# Editing a nanobody against an excisionase

The target was an excisionase from Paraburkholderia dipogonis.

Target sequence, possibly a single domain of the protein: MPELPPRQPSFAKANQVTSAEYVTVSLASTMTGLTPKAIRRKIEEGKWVEGKEFFRTPDGGVLISIQGFVRWVEGIA

Starting nanobody, numbered sequentially along the chain: QVQLVESGGGLVQAEGSLRLSCLVSGDVFSKHDLGWYRQAPGKQREFVARITRYGKTYYADSVRGRFTISKDNSKKTLYLQMGSLQPEDTAVYYCRLISSDDYWGQGTQVTVSS

Predicted complex (target, then binder):
């Protein structure tokens, strides 16, 4: 970040949100306003694609890519 | 590289049946989910059916109970058995290999006359 703000007393910094690049369906629902059912339907119908908008974890779960969602909304993907 | 070729489209009377095939070239058939989509003139392309690489199937509400998606891994062929066809099923049908690189066939026309 070339133009960082002054030091903040807070704990998370916007330019360091790497641990939140992938979120559960529940958190994605909260962040996007889409219901979990709507998210799952986008996956089922192929509107969201493994490797782009979501990934499967080794234990079989699903994580939503924040970057993938942003690109999808903007029409890039 | 990867190519998808649909066949089996044509003209059929209402209440008739038709079976579409999609041959997938390349060593990717069993590694990805596969799907059928359709586009009627002046409408957006819509989802029809999906079969996962594990064999689980999903259908649009408009076709559930009338259409069956299946595949034959040895022939690298995806199928759509369409029954109880109605004029609103008239569209170009596309097969899709669902992946981050995303591959589509050229489409095959299905026309259902009354």
């Amino acid at each position: 970040m070339p133009e960082l703000p002054p030091r903040q007393p807070s704990f998370a910094k916007a330019n360091q949100v790497t641990s939140a690049e992938y979120v559960t369906v529940s958190l994605a629902s909260t962040m996007t306003g889409l219901t979990p059912k709507a998210i799952r339907r986008k996956i089922e119908e192929g509107k969201w694609v493994e490797g782009k908008e979501f990934f499967r974890t080794p234990d079989g779960g699903v994580l939503i890519s924040i970057q993938g969602f942003v690109r999808w909304v903007e029409g890039i993907a | 590289q990867v190519q998808l070729v649909e066949s089996g489209g044509g003209l059929v009377q209402a209440e008739g049946s038709l079976r579409l095939s999609c041959l997938v070239s390349g060593d990717v058939f069993s590694k990805h989910d596969l799907g059928w989509y359709r586009q009627a003139p002046g409408k957006q392309r819509e989802f029809v059916a999906r079969i996962t690489r594990y064999g689980k199937t999903y259908y649009a509400d408009s076709v559930r109970g009338r259409f069956t998606i299946s595949k034959d891994n040895s022939k690298k062929t995806l199928y759509l058995q369409m029954g109880s066809l109605q004029p609103e099923d008239t569209a170009v049908y596309y097969c899709r290999l669902i992946s981050s690189d995303d591959y589509w066939g050229q489409g095959t026309q299905v026309t259902v006359s009354s």

All structures and changes in binding were predictions, not measurements.

## Trial 1: I to V at position 98

Changing I to V at position 98, in the binder's CDR3 loop, gave a poorer predicted binder. I98 had only grazed the target's V49, and with valine the nanobody could not be placed reliably on the target. Valine is one carbon smaller and may have fallen short of V49, although so light a contact offered only a partial explanation. I98 stayed.

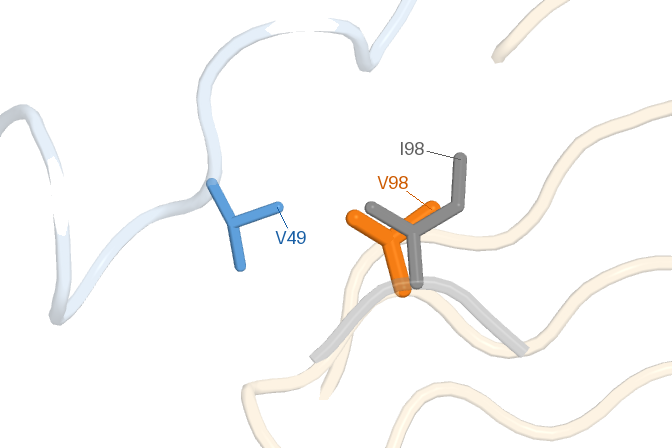
I to V at position 98 beside target V49, with the old side chain in gray, the new one in orange and the target in blue. Only one of the repeated predictions is pictured each time, with dashes for its possible hydrogen bonds; some don't hold up in repeat predictions, and the text doesn't count them.

## Trial 2: S to G at position 99

With S to G at position 99, also in CDR3, the nanobody was predicted to bind more weakly. S99 had made only glancing contact with the target's V49, and the variant had no dependable bound structure. Glycine gives a backbone more freedom, so the edit may have loosened the loop. The starting sequence remained the best design so far.

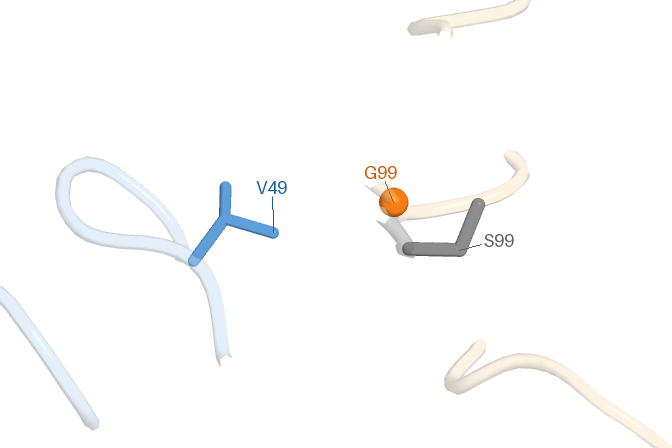
S to G at position 99, shown with target V49.

## Trial 3: R to N at position 50

The edit R to N at position 50, in CDR2, produced a better predicted binder. R50 had formed hydrogen bonds to the backbone of the target's I43 and E44. The shorter, neutral asparagine kept the bond to E44, and a salt bridge appeared between the binder's D33, in CDR1, and the target's R56.

Removing a long, positively charged side chain plausibly made it easier for the target's arginine to approach D33. N50 was carried forward.

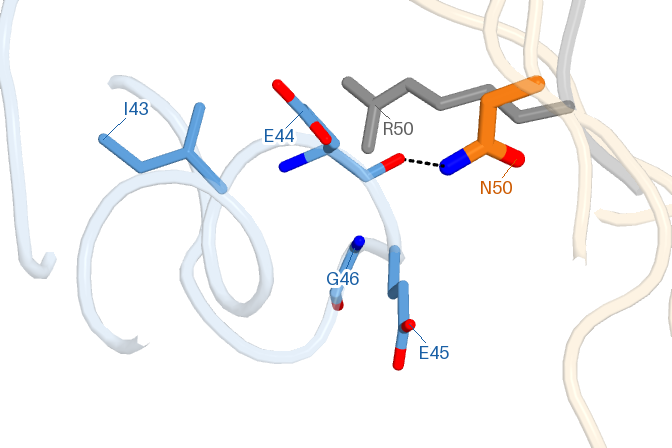
R to N at position 50, with target I43, E44, E45 and G46.

## Trial 4: Y to T at position 54

Predicted binding was about the same after Y to T at position 54, in CDR2. The tyrosine ring had rested against the target's R56, whereas threonine made no lasting contact. The packing of this tyrosine therefore seemed to bring little net benefit. The edit was not kept.

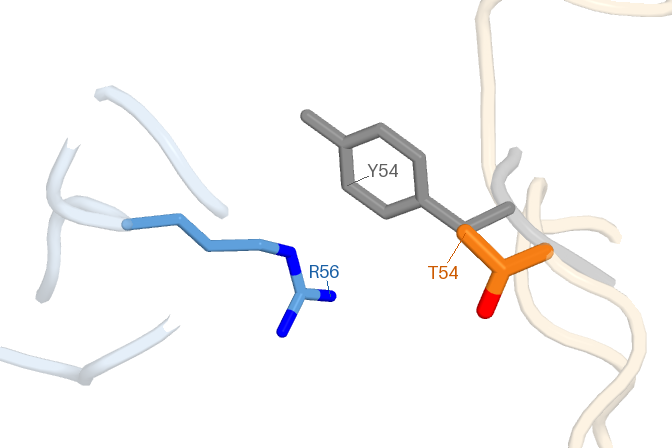
Y to T at position 54, near target R56.

## Trial 5: Y to F at position 54 and S to A at position 100

A variant combining Y to F at position 54 with S to A at position 100 was predicted to bind more tightly. Both positions kept their partners: F54 lay against the target's R56, and A100, in CDR3, against its K52. The binder's T52 also came to pack against target R56.

Each edit removed a hydroxyl group, which may have lowered the cost of shedding water at the interface, but their contributions could not be separated. Both joined N50 in the best design so far.

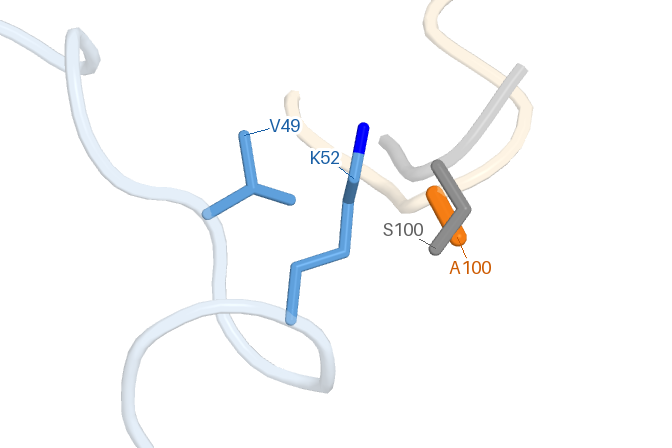
S to A at position 100, with target V49 and K52.

## Trial 6: N to R at position 50 and R to S at position 53

Together, N to R at position 50 and R to S at position 53 made a far poorer predicted binder. R50 again bonded to the backbone of target I43 and E44, but it sat close to the like charge of target R56, which lost its contacts with the binder's D33 and T52. Farther along CDR2, serine gave up the salt bridge from R53 to the target's E50.

Either the added repulsion or the lost attraction could have accounted for the drop. Neither edit was retained.

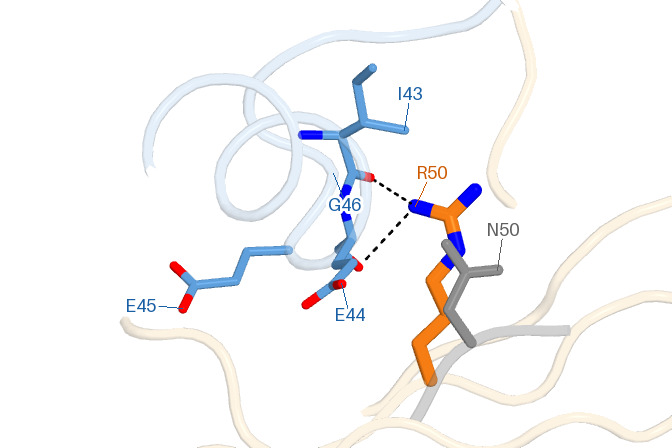
N to R at position 50, beside target I43, E44, E45 and G46.

## Trial 7: N to R at position 50 and D to I at position 101

Pairing N to R at position 50 with D to I at position 101 gave a design predicted to bind much more weakly. Beforehand, N50 had bonded to the backbone of target E44, while D101, in CDR3, had no stable partner on the target. The variant yielded no trustworthy complex to inspect. Arginine had already fared worse than asparagine at position 50, but the share due to I101 was unknown. Both edits were discarded.

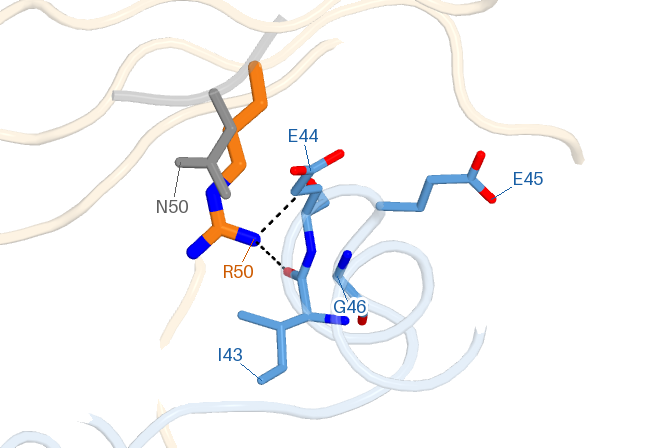
N to R at position 50, with the target stretch from I43 to G46.

## Trial 8: Y to E at position 58 and A to M at position 100

A much poorer predicted binder resulted from Y to E at position 58 and A to M at position 100. Y58, in CDR2, had packed against the target's E44, and A100 against its K52. After the edits, the binding geometry was uncertain.

Glutamate could have been repelled by E44, and methionine could have been too bulky beside K52. The trial did not distinguish these possibilities, and Y58 and A100 stayed.

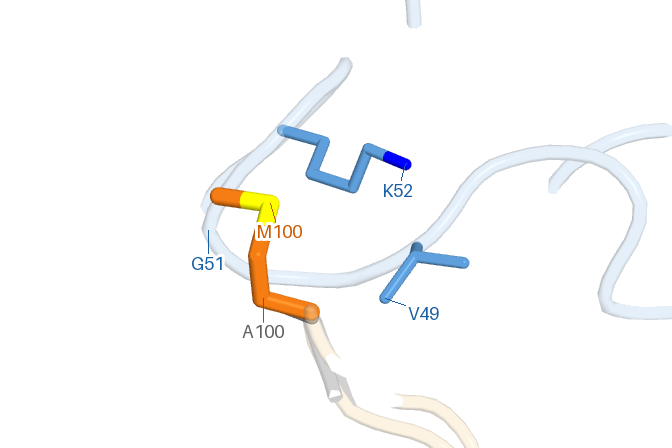
A to M at position 100, overlaid on the earlier design's pose, with target V49, G51 and K52.

## Trial 9: N to Y at position 50

After N to Y at position 50, the nanobody was predicted to bind far more weakly. Asparagine had reached the backbone of target E44, but no convincing bound arrangement emerged with tyrosine. A large, rigid ring probably fitted badly where a compact amide had made a hydrogen bond. N50 was retained.

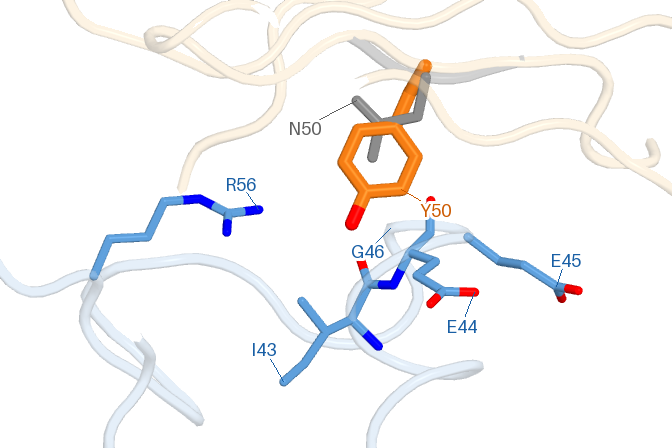
N to Y at position 50, superimposed on the earlier design's pose, with target I43 to G46 and R56.

## Trial 10: R to S at position 53

On its own, R to S at position 53 gave a far poorer predicted binder. The salt bridge to the target's E50 disappeared, and serine found no steady contact in its place. The binder's D33 also ceased to lie near E50, but any relief of that repulsion evidently did not compensate.

This trial isolated one edit from trial 6 and showed that it was enough for a large predicted loss. The likely reason was that serine lacked both the reach and the charge to engage E50. R53 stayed.

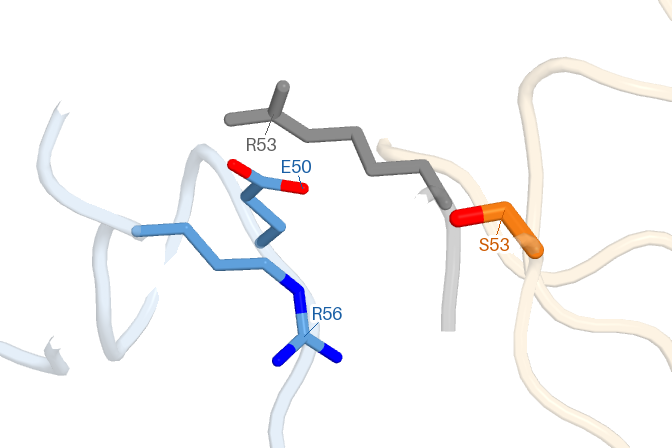
R to S at position 53, with target E50 and R56.

## Trial 11: N to R at position 50 and F to Y at position 54

Restoring two starting residues, through N to R at position 50 and F to Y at position 54, made a poorer predicted binder. R50 bonded to the backbone of target I43 and E44, while Y54 did not maintain the packing that F54 had made against target R56. That arginine also lost its salt bridge with binder D33 and its contact with binder T52.

As in trial 6, R50 coincided with fewer contacts around R56, although Y54 may have contributed here. The best design so far was unchanged.

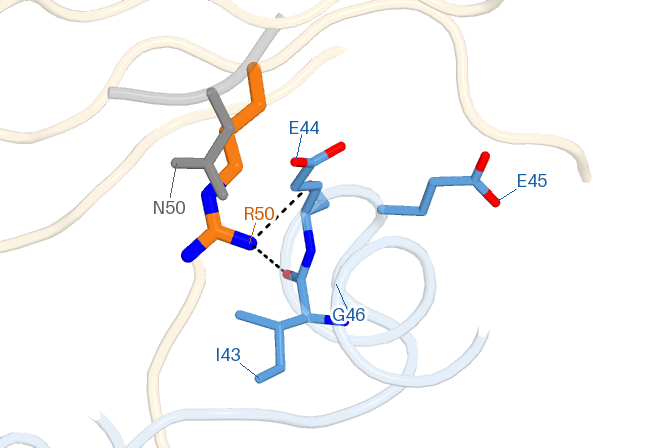
N to R at position 50, shown against target I43, E44, E45 and G46.

## Trial 12: Y to N at position 58 and I to N at position 98

With Y to N at position 58 and I to N at position 98, the design was predicted to bind much more weakly. N58 still lay against target E44, but N98 only brushed target V49 and E50, whereas I98 had packed against V49 in the best design so far. The bond from binder N50 to E44 and the packing of binder A100 against target K52 were lost.

Meanwhile, binder R53 gained a hydrogen bond to the backbone of target R56, and binder F54 met target T57. This pattern suggested a shifted interface whose gains did not cover its losses. Both edits were dropped, with neither singled out as the cause.

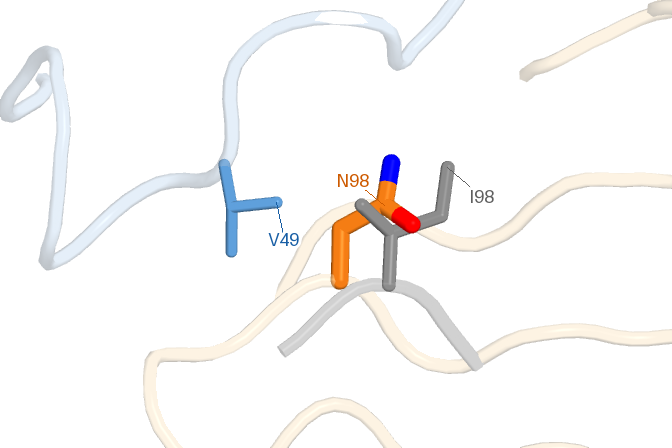
I to N at position 98, next to target V49.

## Trial 13: Y to L at position 58

The single edit Y to L at position 58 yielded a much poorer predicted binder. Tyrosine had lain against the target's E44, and the leucine variant could not be positioned with confidence. Hydrophobic character alone was apparently insufficient, and the flat ring, its hydroxyl or both may have mattered. Y58 was kept.

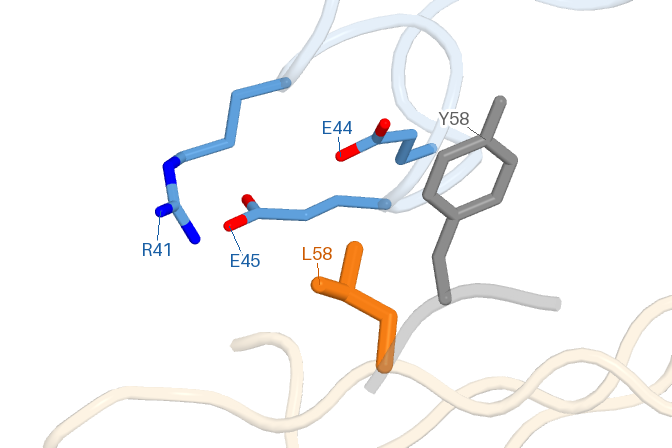
Y to L at position 58, with target R41, E44 and E45.

## Trial 14: N to G at position 50

Changing N to G at position 50 left the nanobody predicted to bind far more weakly. Glycine removed the side chain that had bonded to the backbone of target E44, and no reliable complex was obtained. The advantage of asparagine over arginine thus seemed to involve more than making room, perhaps also its hydrogen bond or a less flexible backbone than glycine's. N50 remained.

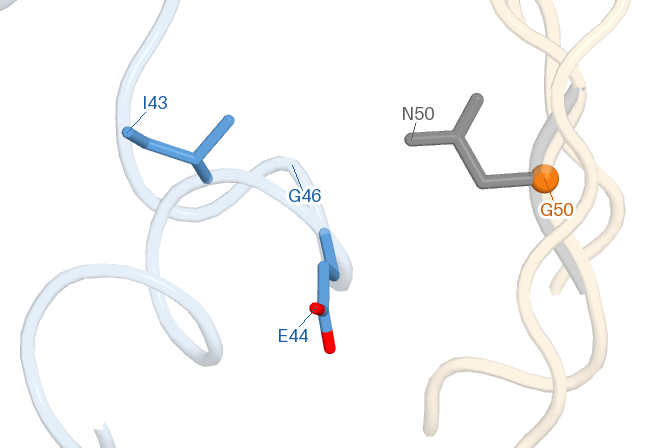
N to G at position 50, laid over the earlier design's pose, with target I43, E44 and G46.

## Trial 15: I to L at position 98

The variant with I to L at position 98 was predicted to bind more tightly. Isoleucine had packed against the target's V49, whereas leucine made only light contact with its G46 and V49, so the contacts did not explain the gain. Leucine has the same size but branches farther from the backbone, which may have suited the loop better than isoleucine or valine. L98 entered the best design so far.

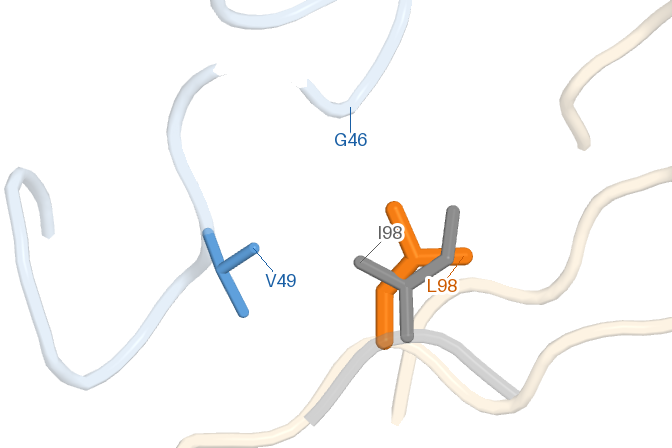
I to L at position 98, with target G46 and V49.

## Trial 16: R to H at position 96

A far poorer predicted binder followed from R to H at position 96, in CDR3. R96 had donated a hydrogen bond to the backbone of the target's G46, and the histidine variant had no well-defined placement. Being shorter and mostly uncharged, histidine probably could not reproduce that interaction. The edit was rejected.

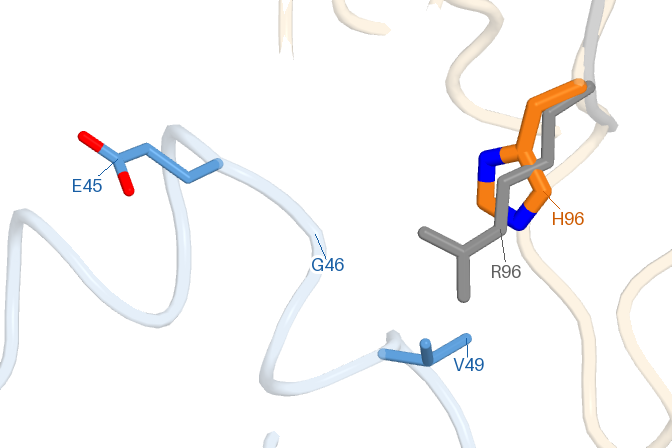
R to H at position 96, overlaid on the earlier design's pose, with target E45, G46 and V49.

## The final design

The best design overall came from trial 15. It carried R to N at position 50, Y to F at position 54, I to L at position 98 and S to A at position 100. It was predicted to bind far more tightly than the starting nanobody, and its interface was modelled with moderate confidence.

Final sequence: QVQLVESGGGLVQAEGSLRLSCLVSGDVFSKHDLGWYRQAPGKQREFVANITRFGKTYYADSVRGRFTISKDNSKKTLYLQMGSLQPEDTAVYYCRLLSADDYWGQGTQVTVSS

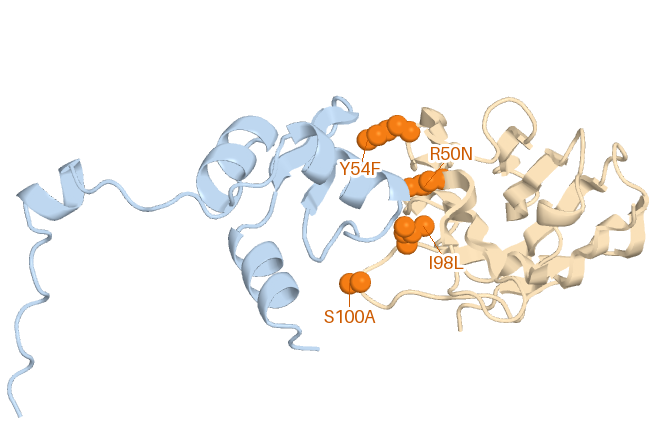
The final complex, with the target in pale blue, the binder in pale orange and the side chains that differ from the start as orange spheres.

## What this target wants from a binder

The predictions favored hydrogen bonds to the target's backbone at E44, E45 and G46, supplied by the binder's N50, Y37 and R96, respectively. Position 50 did best with a compact amide and position 96 with a long arginine. Aromatic side chains packed alongside, with binder Y58 against E44 and binder F47 against E44 and E45.

Around the target's E50 and R56, the favored arrangement paired opposite charges, binder R53 with E50 and binder D33 with R56. The binder's T52, R53 and F54 also packed against R56, and F54 extended to target P58 and G60. Elsewhere, binder D61 formed a salt bridge with target R41. Binder positions 33, 37, 47, 52 and 61 were never edited, so their roles rested on modelled contacts alone. Leucine was preferred at position 98, near target V49, while a small alanine at position 100, against target K52, was favored jointly with F54.

The predictions argued against arginine, tyrosine or glycine at position 50, serine at 53, leucine at 58, histidine at 96, valine at 98 and glycine at 99. Every variant that gave up the binder's R53, Y58 or R96 was a far poorer predicted binder.